The site on the RovC-like DNA binding domain of this T6SS transcription factor poses a mixed chemical problem. A loop near the start of the chain sets acidic side chains among valine, proline and tryptophan, while neighbouring helices present both positive and negative charges beside nonpolar groups. A binder, here a nanobody, has to cover the greasy surfaces while finding partners for the polar groups it takes away from water.

Target sequence: MQDEVPWSDSLTAYDKEHFTTYMRFLDAAADSASYEEMAQLILGIDPEREPERARNAARSHLDRANWMVATGYRELFAG

Starting nanobody: EVQLLESGGGEVQPGGSLRLSCAASGFTISSDNMHWYRQAPGKQREWVSNIYPGGSTYYAESVKGRFTISRDNAKNTLYLQMSSLRAEDTAVYYCARRTSYESLPDVWGQGTLVTVKP

Structure prediction before any mutation:
Amino acid sequence: MQDEVPWSDSLTAYDKEHFTTYMRFLDAAADSASYEEMAQLILGIDPEREPERARNAARSHLDRANWMVATGYRELFAG
Amino acid sequence: EVQLLESGGGEVQPGGSLRLSCAASGFTISSDNMHWYRQAPGKQREWVSNIYPGGSTYYAESVKGRFTISRDNAKNTLYLQMSSLRAEDTAVYYCARRTSYESLPDVWGQGTLVTVKP
């Protein structure tokens, strides 16, 4: 699992391997979870030990998850 | 009051170089996922590059090895160093900020035109 998600204008191998992870981030965001909560629960990063890492990793996954919903999802269901 | 202001665009010869700047105000540039996009006439807006708060950078395949994204946190400014420019790089270049809770970037600059002469 990478901390800062590979970004592209199209689906990446990381996206395909971690699609379920993105769904967990979207669900947690809808429940108003903090970055710290998301990082701990979804990525296993301890926000008390590694606060910047936890926040950065959760932020990048949520950013990419939101891109997946708006854009990347269509590449999975071409047509 | 969040603003992005691009500069540094202009006309260049093929094979030339330009450095674009994007001055940010109203937020700390190192706190957000910052992007460059471009839009050529008659085409859809195309993603070019990003830099994450942690410093990781990614590039579109069409610009890898030719463009470098960077930032100067003391000046609160994002940069795009462009080299080996080609006619297909002609476009209006935009910097953009992405927030975690939006499916699209929420703040865009006005854009700066880069023209690579044939």
């Amino acid at each position: 699992m990478q901390d800062e998600v590979p970004w592209s204008d199209s689906l990446t191998a990381y996206d395909k391997e971690h699609f379920t992870t993105y769904m967990r981030f979207l669900d947690a965001a809808a429940d108003s979870a903090s970055y710290e909560e998301m990082a701990q629960l979804i990525l296993g990063i301890d926000p008390e030990r590694e606060p910047e890492r936890a926040r950065n990793a959760a932020r990048s996954h949520l950013d990419r998850a939101n891109w997946m919903v708006a854009t990347g999802y269509r590449e999975l269901f071409a047509g | 009051e969040v603003q992005l202001l691009e500069s540094g665009g202009g006309e260049v010869q093929p094979g030339g170089s330009l450095r674009l700047s994007c001055a940010a105000s109203g937020f700390t540039i190192s706190s957000d996922n910052m992007h460059w996009y471009r839009q050529a006439p008659g085409k859809q807006r195309e993603w070019v590059s990003n830099i994450y708060p942690g410093g990781s950078t990614y590039y579109a395949e069409s610009v890898k090895g030719r463009f470098t994204i960077s930032r100067d946190n003391a000046k609160n400014t994002l940069y795009l160093q462009m080299s080996s420019l080609r006619a297909e790089d002609t476009a209006v270049y935009y910097c953009a900020r992405r927030t975690s809770y939006e499916s699209l970037p929420d703040v865009w600059g006005q854009g700066t035109l880069v023209t690579v002469k044939p």

All structures and effects on binding described here are computed by a predictive model, and none is measured at the bench. Residues are numbered sequentially along each chain, without an antibody numbering scheme.

At the start, the nanobody's CDR2 lies along the target loop from Glu4 to Trp7. CDR1 reaches target Trp7, Arg59 and Asp63, and CDR3 meets the helical surface around Tyr35, Leu62 and Asn66. Each variant is made from the incumbent, the best design so far.

What does valine in place of the binder's Glu102 do?

Result: Predicted affinity is far lower. Both side chains only graze target Asn66 from CDR3, so direct contacts do not explain the drop. Elsewhere, binder Asn33 loses its hydrogen bond to target Asp63 and binder Ser100 leaves target Leu62, which suggests an indirect effect on how the loops sit.

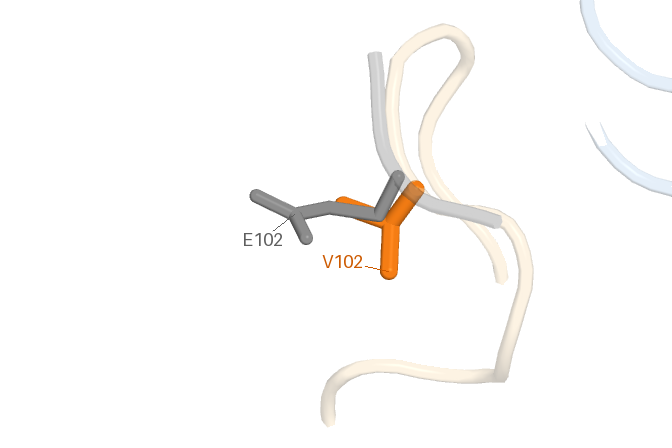
Valine in place of binder Glu102, with the old side chain gray and the new one orange; target residues, blue in close-ups, are too distant to appear here. The close-ups each come from a single predicted structure, whose polar contacts are dashed; the text counts only contacts that most of the models share.

How does glutamine in place of Arg98, in the binder's CDR3, fare?

Result: The edit is predicted to be very damaging. Arginine rests against target Trp7 and Asp63, and its backbone hydrogen-bonds to target Arg59. The variant cannot be placed reliably on the target. Shorter and uncharged, glutamine is plausibly a poorer partner for an aromatic ring beside a carboxylate.

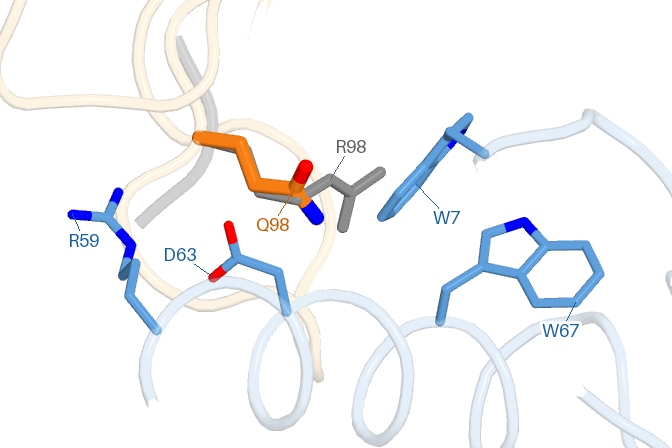
Glutamine in place of Arg98, laid onto the incumbent's pose near target Trp7, Arg59, Asp63 and Trp67.

What about glycine in place of Ser103, also in CDR3?

Result: This is predicted to boost binding, and the variant becomes the incumbent. Serine brushes target Asn66 and Ala70, and glycine extends that light contact to Trp67 and Thr71, although binder Tyr101 comes away from target Leu62. Losing the side chain may let the loop bend more easily and settle nearer the helix.

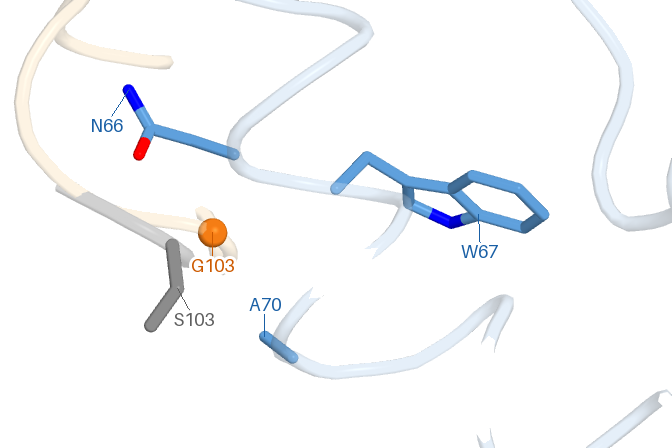
Glycine in place of Ser103, with target Asn66, Trp67 and Ala70.

What happens with methionine in place of Tyr52, in the binder's CDR2?

Result: It is predicted to diminish binding sharply. Tyrosine lies against target Glu4, Val5 and Ser60 and hydrogen-bonds to the Val5 backbone. No dependable bound arrangement emerges with methionine, which is hydrophobic but offers neither the flat ring nor the hydroxyl. Either loss could matter.

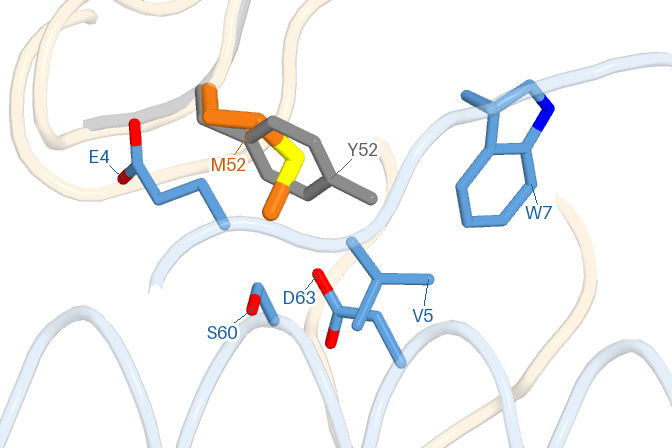
Methionine in place of Tyr52, overlaid on the incumbent's pose with target Glu4, Val5, Trp7, Ser60 and Asp63.

How does the binder respond to lysine in place of its Tyr58?

Result: The edit is predicted to be very harmful. This CDR2 tyrosine covers target Val5, Pro6 and Trp7 and hydrogen-bonds to the backbone of Glu4. With lysine, the nanobody's position is uncertain. A flexible, charged chain is probably a poor cover for this largely nonpolar stretch.

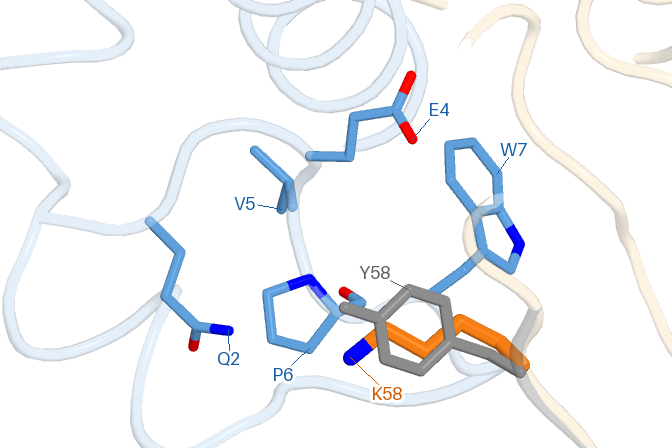
Lysine in place of Tyr58, laid onto the incumbent's pose beside target Gln2 and Glu4 to Trp7.

What comes of arginine in place of Ser100, in the binder's CDR3?

Result: Predicted affinity is much lower. In the incumbent, serine hydrogen-bonds to target Tyr35 and nestles against Tyr35 and Arg59, while its backbone bonds to Asn66. The variant yields no trustworthy complex. Arginine may be too long for the space, and it would bring positive charge close to target Arg59.

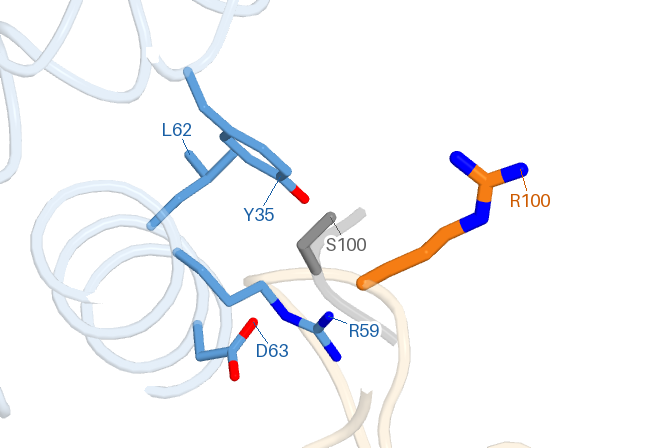
Arginine in place of Ser100, overlaid on the incumbent's pose with target Tyr35, Arg59, Leu62 and Asp63.

What is the effect of phenylalanine in place of the binder's Tyr58?

Result: It is predicted to be severely damaging. Phenylalanine retains a ring that could cover target Val5, Pro6 and Trp7, yet the model finds no convincing way to seat the variant. Since only the hydroxyl is removed, its hydrogen bond to the target's Glu4 backbone appears to be important.

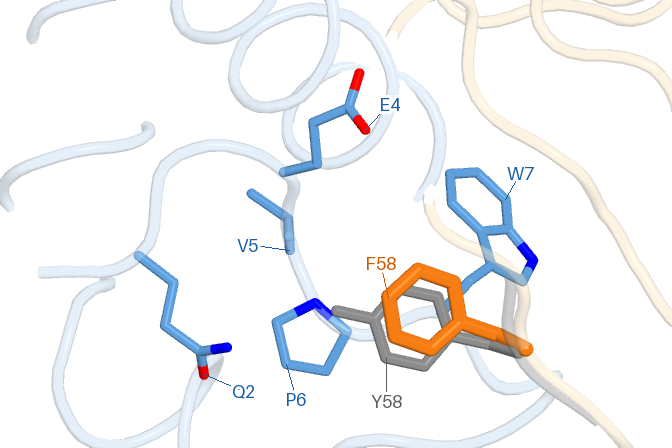
Phenylalanine in place of Tyr58, laid onto the incumbent's pose beside target Gln2 and Glu4 to Trp7.

How does arginine in place of Ser56, in the binder's CDR2, turn out?

Result: The edit is predicted to diminish binding greatly. Serine hydrogen-bonds to target Glu4 through both side chain and backbone. Arginine still leans on Glu4, but those bonds vanish and no salt bridge replaces them. Close hydrogen-bond geometry seems to count for more here than an opposite charge.

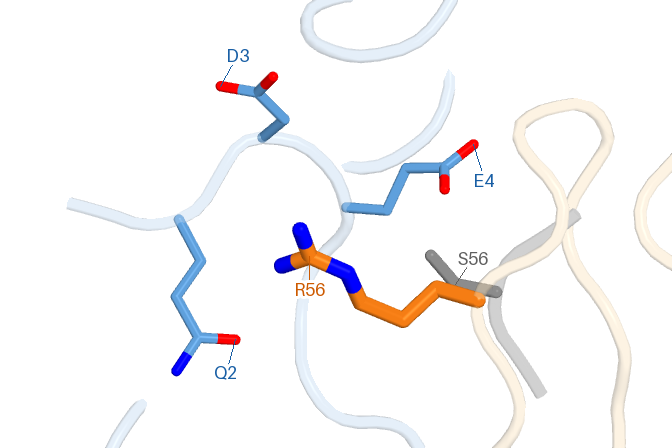
Arginine in place of Ser56, with target Gln2, Asp3 and Glu4.

What follows from glycine in place of the binder's Tyr101?

Result: Predicted affinity is far lower. In the incumbent this CDR3 tyrosine only skims target Asn66, as does glycine, so the contacts leave the result unexplained. Perhaps the ring supports the loop's shape, or another glycine near binder Gly103 makes the loop too mobile.

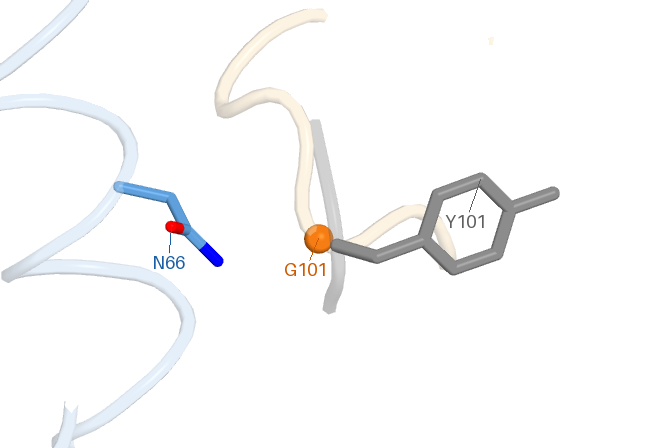
Glycine in place of Tyr101, with target Asn66.

What does proline in place of the binder's Ser100 do?

Result: The edit is predicted to be advantageous, and it joins Gly103 in a new incumbent. Proline gives up serine's hydrogen bond to target Tyr35 but keeps the backbone bond to Asn66, and it fits against Leu62 and Asp63 as well as Tyr35 and Arg59. Binder Arg98 gains a salt bridge to target Asp63, and binder Tyr101 again rests on target Tyr35 and Leu62. The compact ring may both fill the space and hold CDR3 in a shape that suits its neighbours.

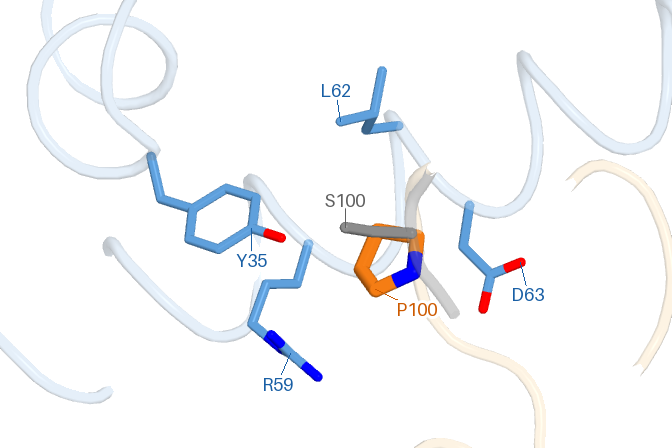
Proline in place of Ser100, with target Tyr35, Arg59, Leu62 and Asp63.

And leucine in place of the binder's new Pro100?

Result: This is predicted to be very harmful. Leucine keeps contact with target Tyr35 and Arg59 and the backbone bond to Asn66, but no longer fits against Leu62 and Asp63. Binder Arg98 also loses its salt bridge. Proline's advantage therefore seems to lie in shape or rigidity more than in nonpolar character alone.

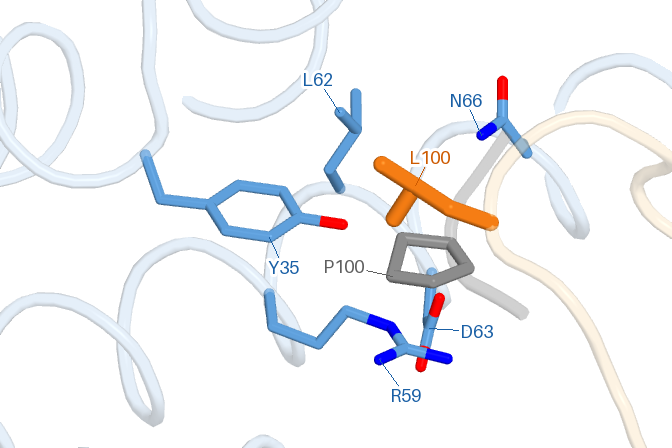
Leucine in place of Pro100, with target Tyr35, Arg59, Leu62, Asp63 and Asn66.

How does lysine in place of the binder's Pro100 compare?

Result: Predicted affinity is much lower. Whereas proline sits among target Tyr35, Arg59, Leu62 and Asp63, the lysine variant has no well-defined placement. As with arginine, length and positive charge probably suit this spot badly, and the backbone loses proline's restraint as well.

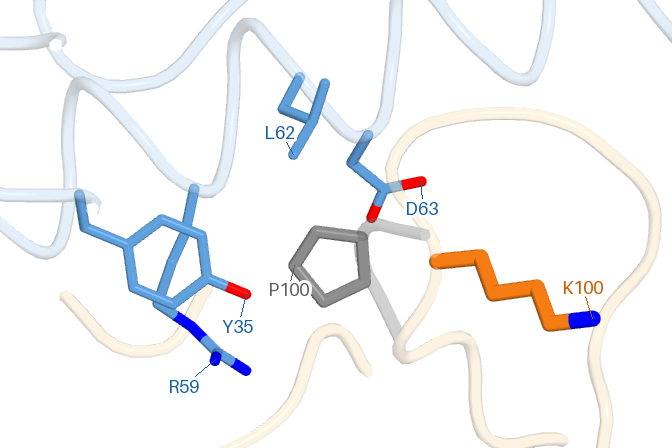
Lysine in place of Pro100, overlaid on the incumbent's pose with target Tyr35, Arg59, Leu62 and Asp63.

What about glutamate in place of Ser31, in the binder's CDR1?

Result: The edit is predicted to be tolerated, with binding about unchanged, and the incumbent keeps serine. Either residue hydrogen-bonds to target Arg59 through its backbone, which likely explains the indifference. The added carboxylate forms no salt bridge with that arginine.

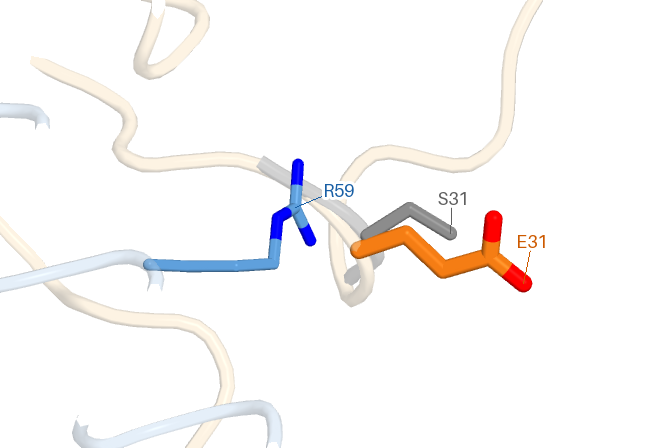
Glutamate in place of Ser31, with target Arg59.

What happens with aspartate in place of the binder's Gly54?

Result: It is predicted to be highly damaging. The backbone of this CDR2 glycine hydrogen-bonds to target Glu4, and with aspartate the binding mode is unresolved. The new charge could repel target Asp3 and Glu4, or the turn may need a backbone shape that glycine adopts more readily.

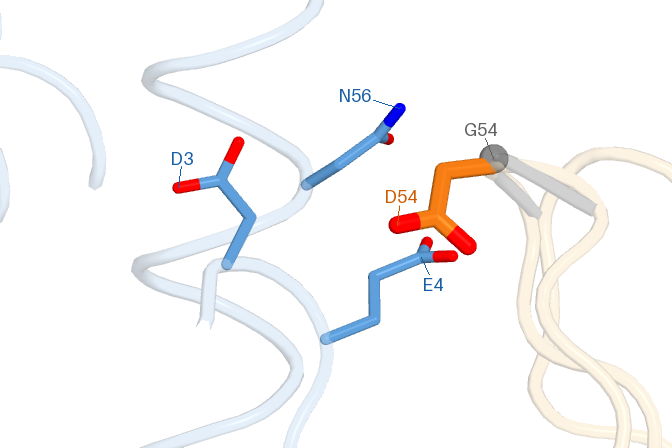
Aspartate in place of Gly54, laid onto the incumbent's pose near target Asp3, Glu4 and Asn56.

How does valine in place of the binder's Ser56 fare?

Result: Predicted affinity is lower. Valine stays against target Glu4 but has no hydroxyl to offer it, and the backbone hydrogen bond goes too. The penalty is smaller than with arginine, possibly because valine is easier to accommodate.

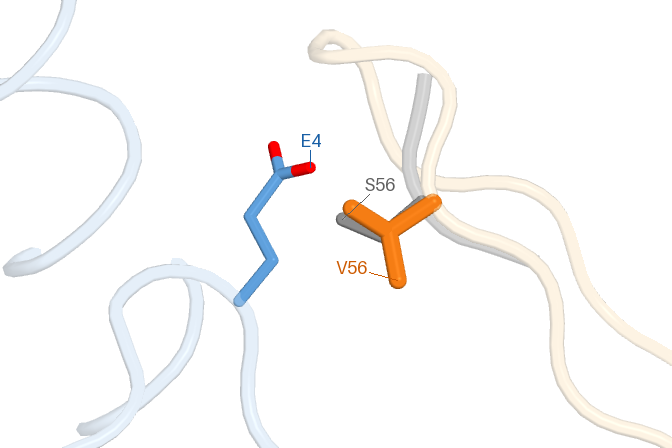
Valine in place of Ser56, with target Glu4.

What is the effect of phenylalanine in place of His35, in the binder's CDR1?

Result: The edit is predicted to diminish binding. Both rings lie against target Trp7, so the contacts offer no clear cause. Histidine's smaller size or polar nitrogens may be a better match for the surroundings of the tryptophan.

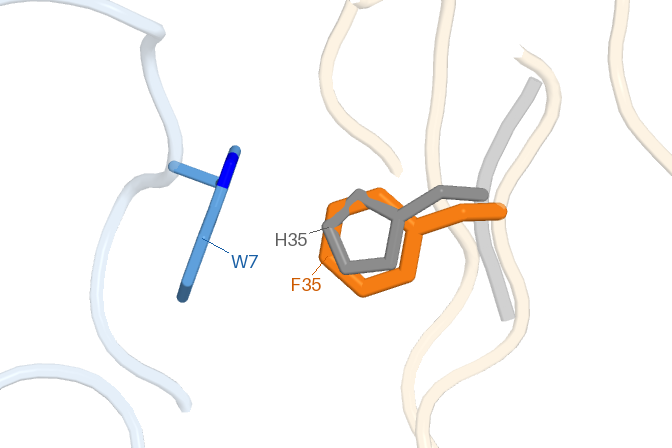
Phenylalanine in place of His35, with target Trp7.

What comes of histidine in place of the binder's Glu102?

Result: It is predicted to be very harmful. Glutamate makes only glancing contact with target Asp63 and Asn66, yet the histidine variant cannot be positioned with any assurance. Together with the valine result, this hints that glutamate supports CDR3 shape or charge balance in a way the target contacts do not reveal.

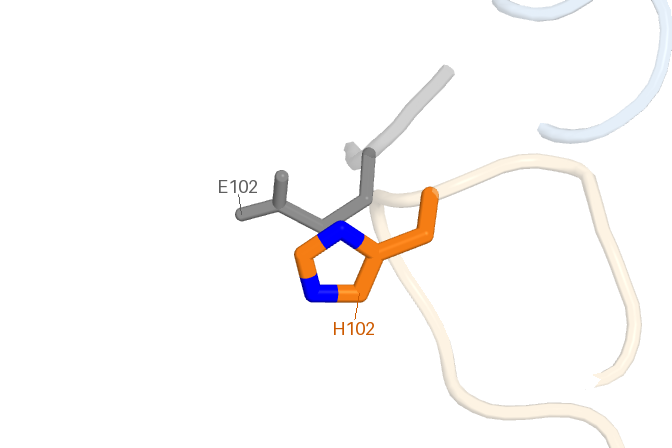
Histidine in place of Glu102, with no target residue near enough to draw.

How does isoleucine in place of the binder's Ser56 turn out?

Result: The edit is predicted to be damaging. Isoleucine touches target Glu4 without serine's side-chain or backbone hydrogen bonds. Arginine and valine share that loss, which makes it the likeliest common cause.

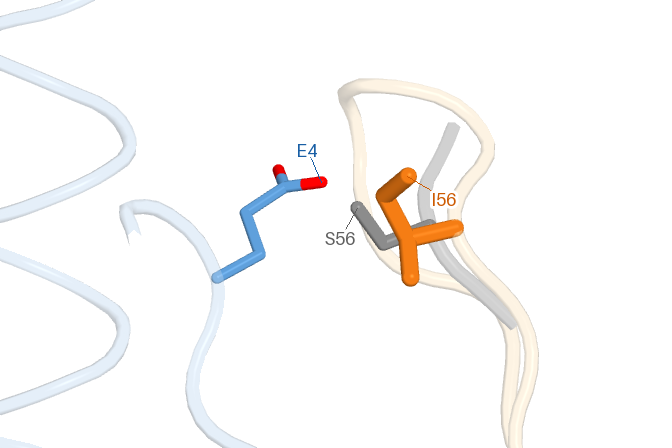
Isoleucine in place of Ser56, with target Glu4.

What does isoleucine in place of Asn50, in the binder's CDR2, do?

Result: Predicted affinity is far lower. Asparagine sits against target Trp7, while the isoleucine variant gives no reliable bound structure. Although a hydrophobic side chain often suits tryptophan, this branched one may crowd the ring or disturb nearby binder residues.

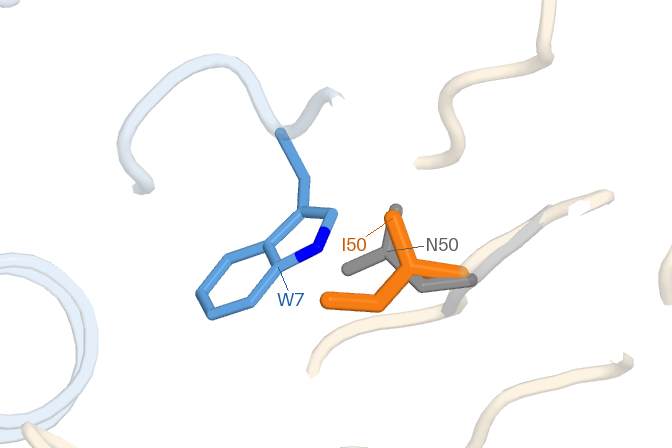
Isoleucine in place of Asn50, overlaid on the incumbent's pose with target Trp7.

The best design overall carries glycine in place of Ser103 and proline in place of Ser100. Its predicted affinity is far higher than that of the starting nanobody, and its interface is modelled with confidence.

Final nanobody: EVQLLESGGGEVQPGGSLRLSCAASGFTISSDNMHWYRQAPGKQREWVSNIYPGGSTYYAESVKGRFTISRDNAKNTLYLQMSSLRAEDTAVYYCARRTPYEGLPDVWGQGTLVTVKP

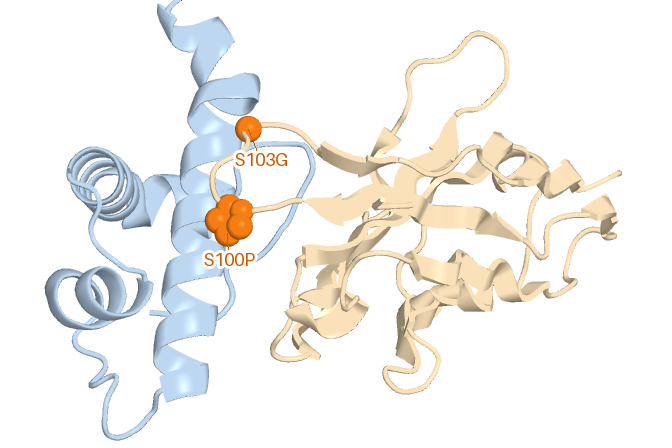
The whole final complex, with the target pale blue, the binder pale orange and the changed residues, Pro100 and Gly103, marked by orange spheres.

Along the target's acidic loop, the predictions favor precise hydrogen bonding backed by aromatic cover. Binder Gly54, Gly55 and Ser56 hold target Glu4 through their backbones and the serine hydroxyl. Binder Tyr52 and Tyr58 lie on the loop and bond to its backbone, and at position 58 a ring alone is not enough. Target Trp7 is surrounded by binder His35, Trp47, Asn50, Tyr58 and Arg98, with the polar residues at 35 and 50 preferred to the greasier ones tried.

On the helices, the favored design matches the target's charges: binder Asp32 pairs with target Arg59, while binder Arg98 and Asn33 engage target Asp63. CDR3 does best with compact, rigid proline at 100, tyrosine at 101 over target Tyr35 and Leu62, and glycine at 103. Binder position 31, which contacts the target through its backbone, accepts either serine or glutamate.

The predictions argue against long or positively charged side chains at binder position 100, aspartate at 54, and giving up the arginine at 98, the tyrosines at 52 and 58 or the serine at 56. They also favor keeping binder Glu102 and Tyr101, since a residue that makes little contact with the target in a given model can still be costly to replace.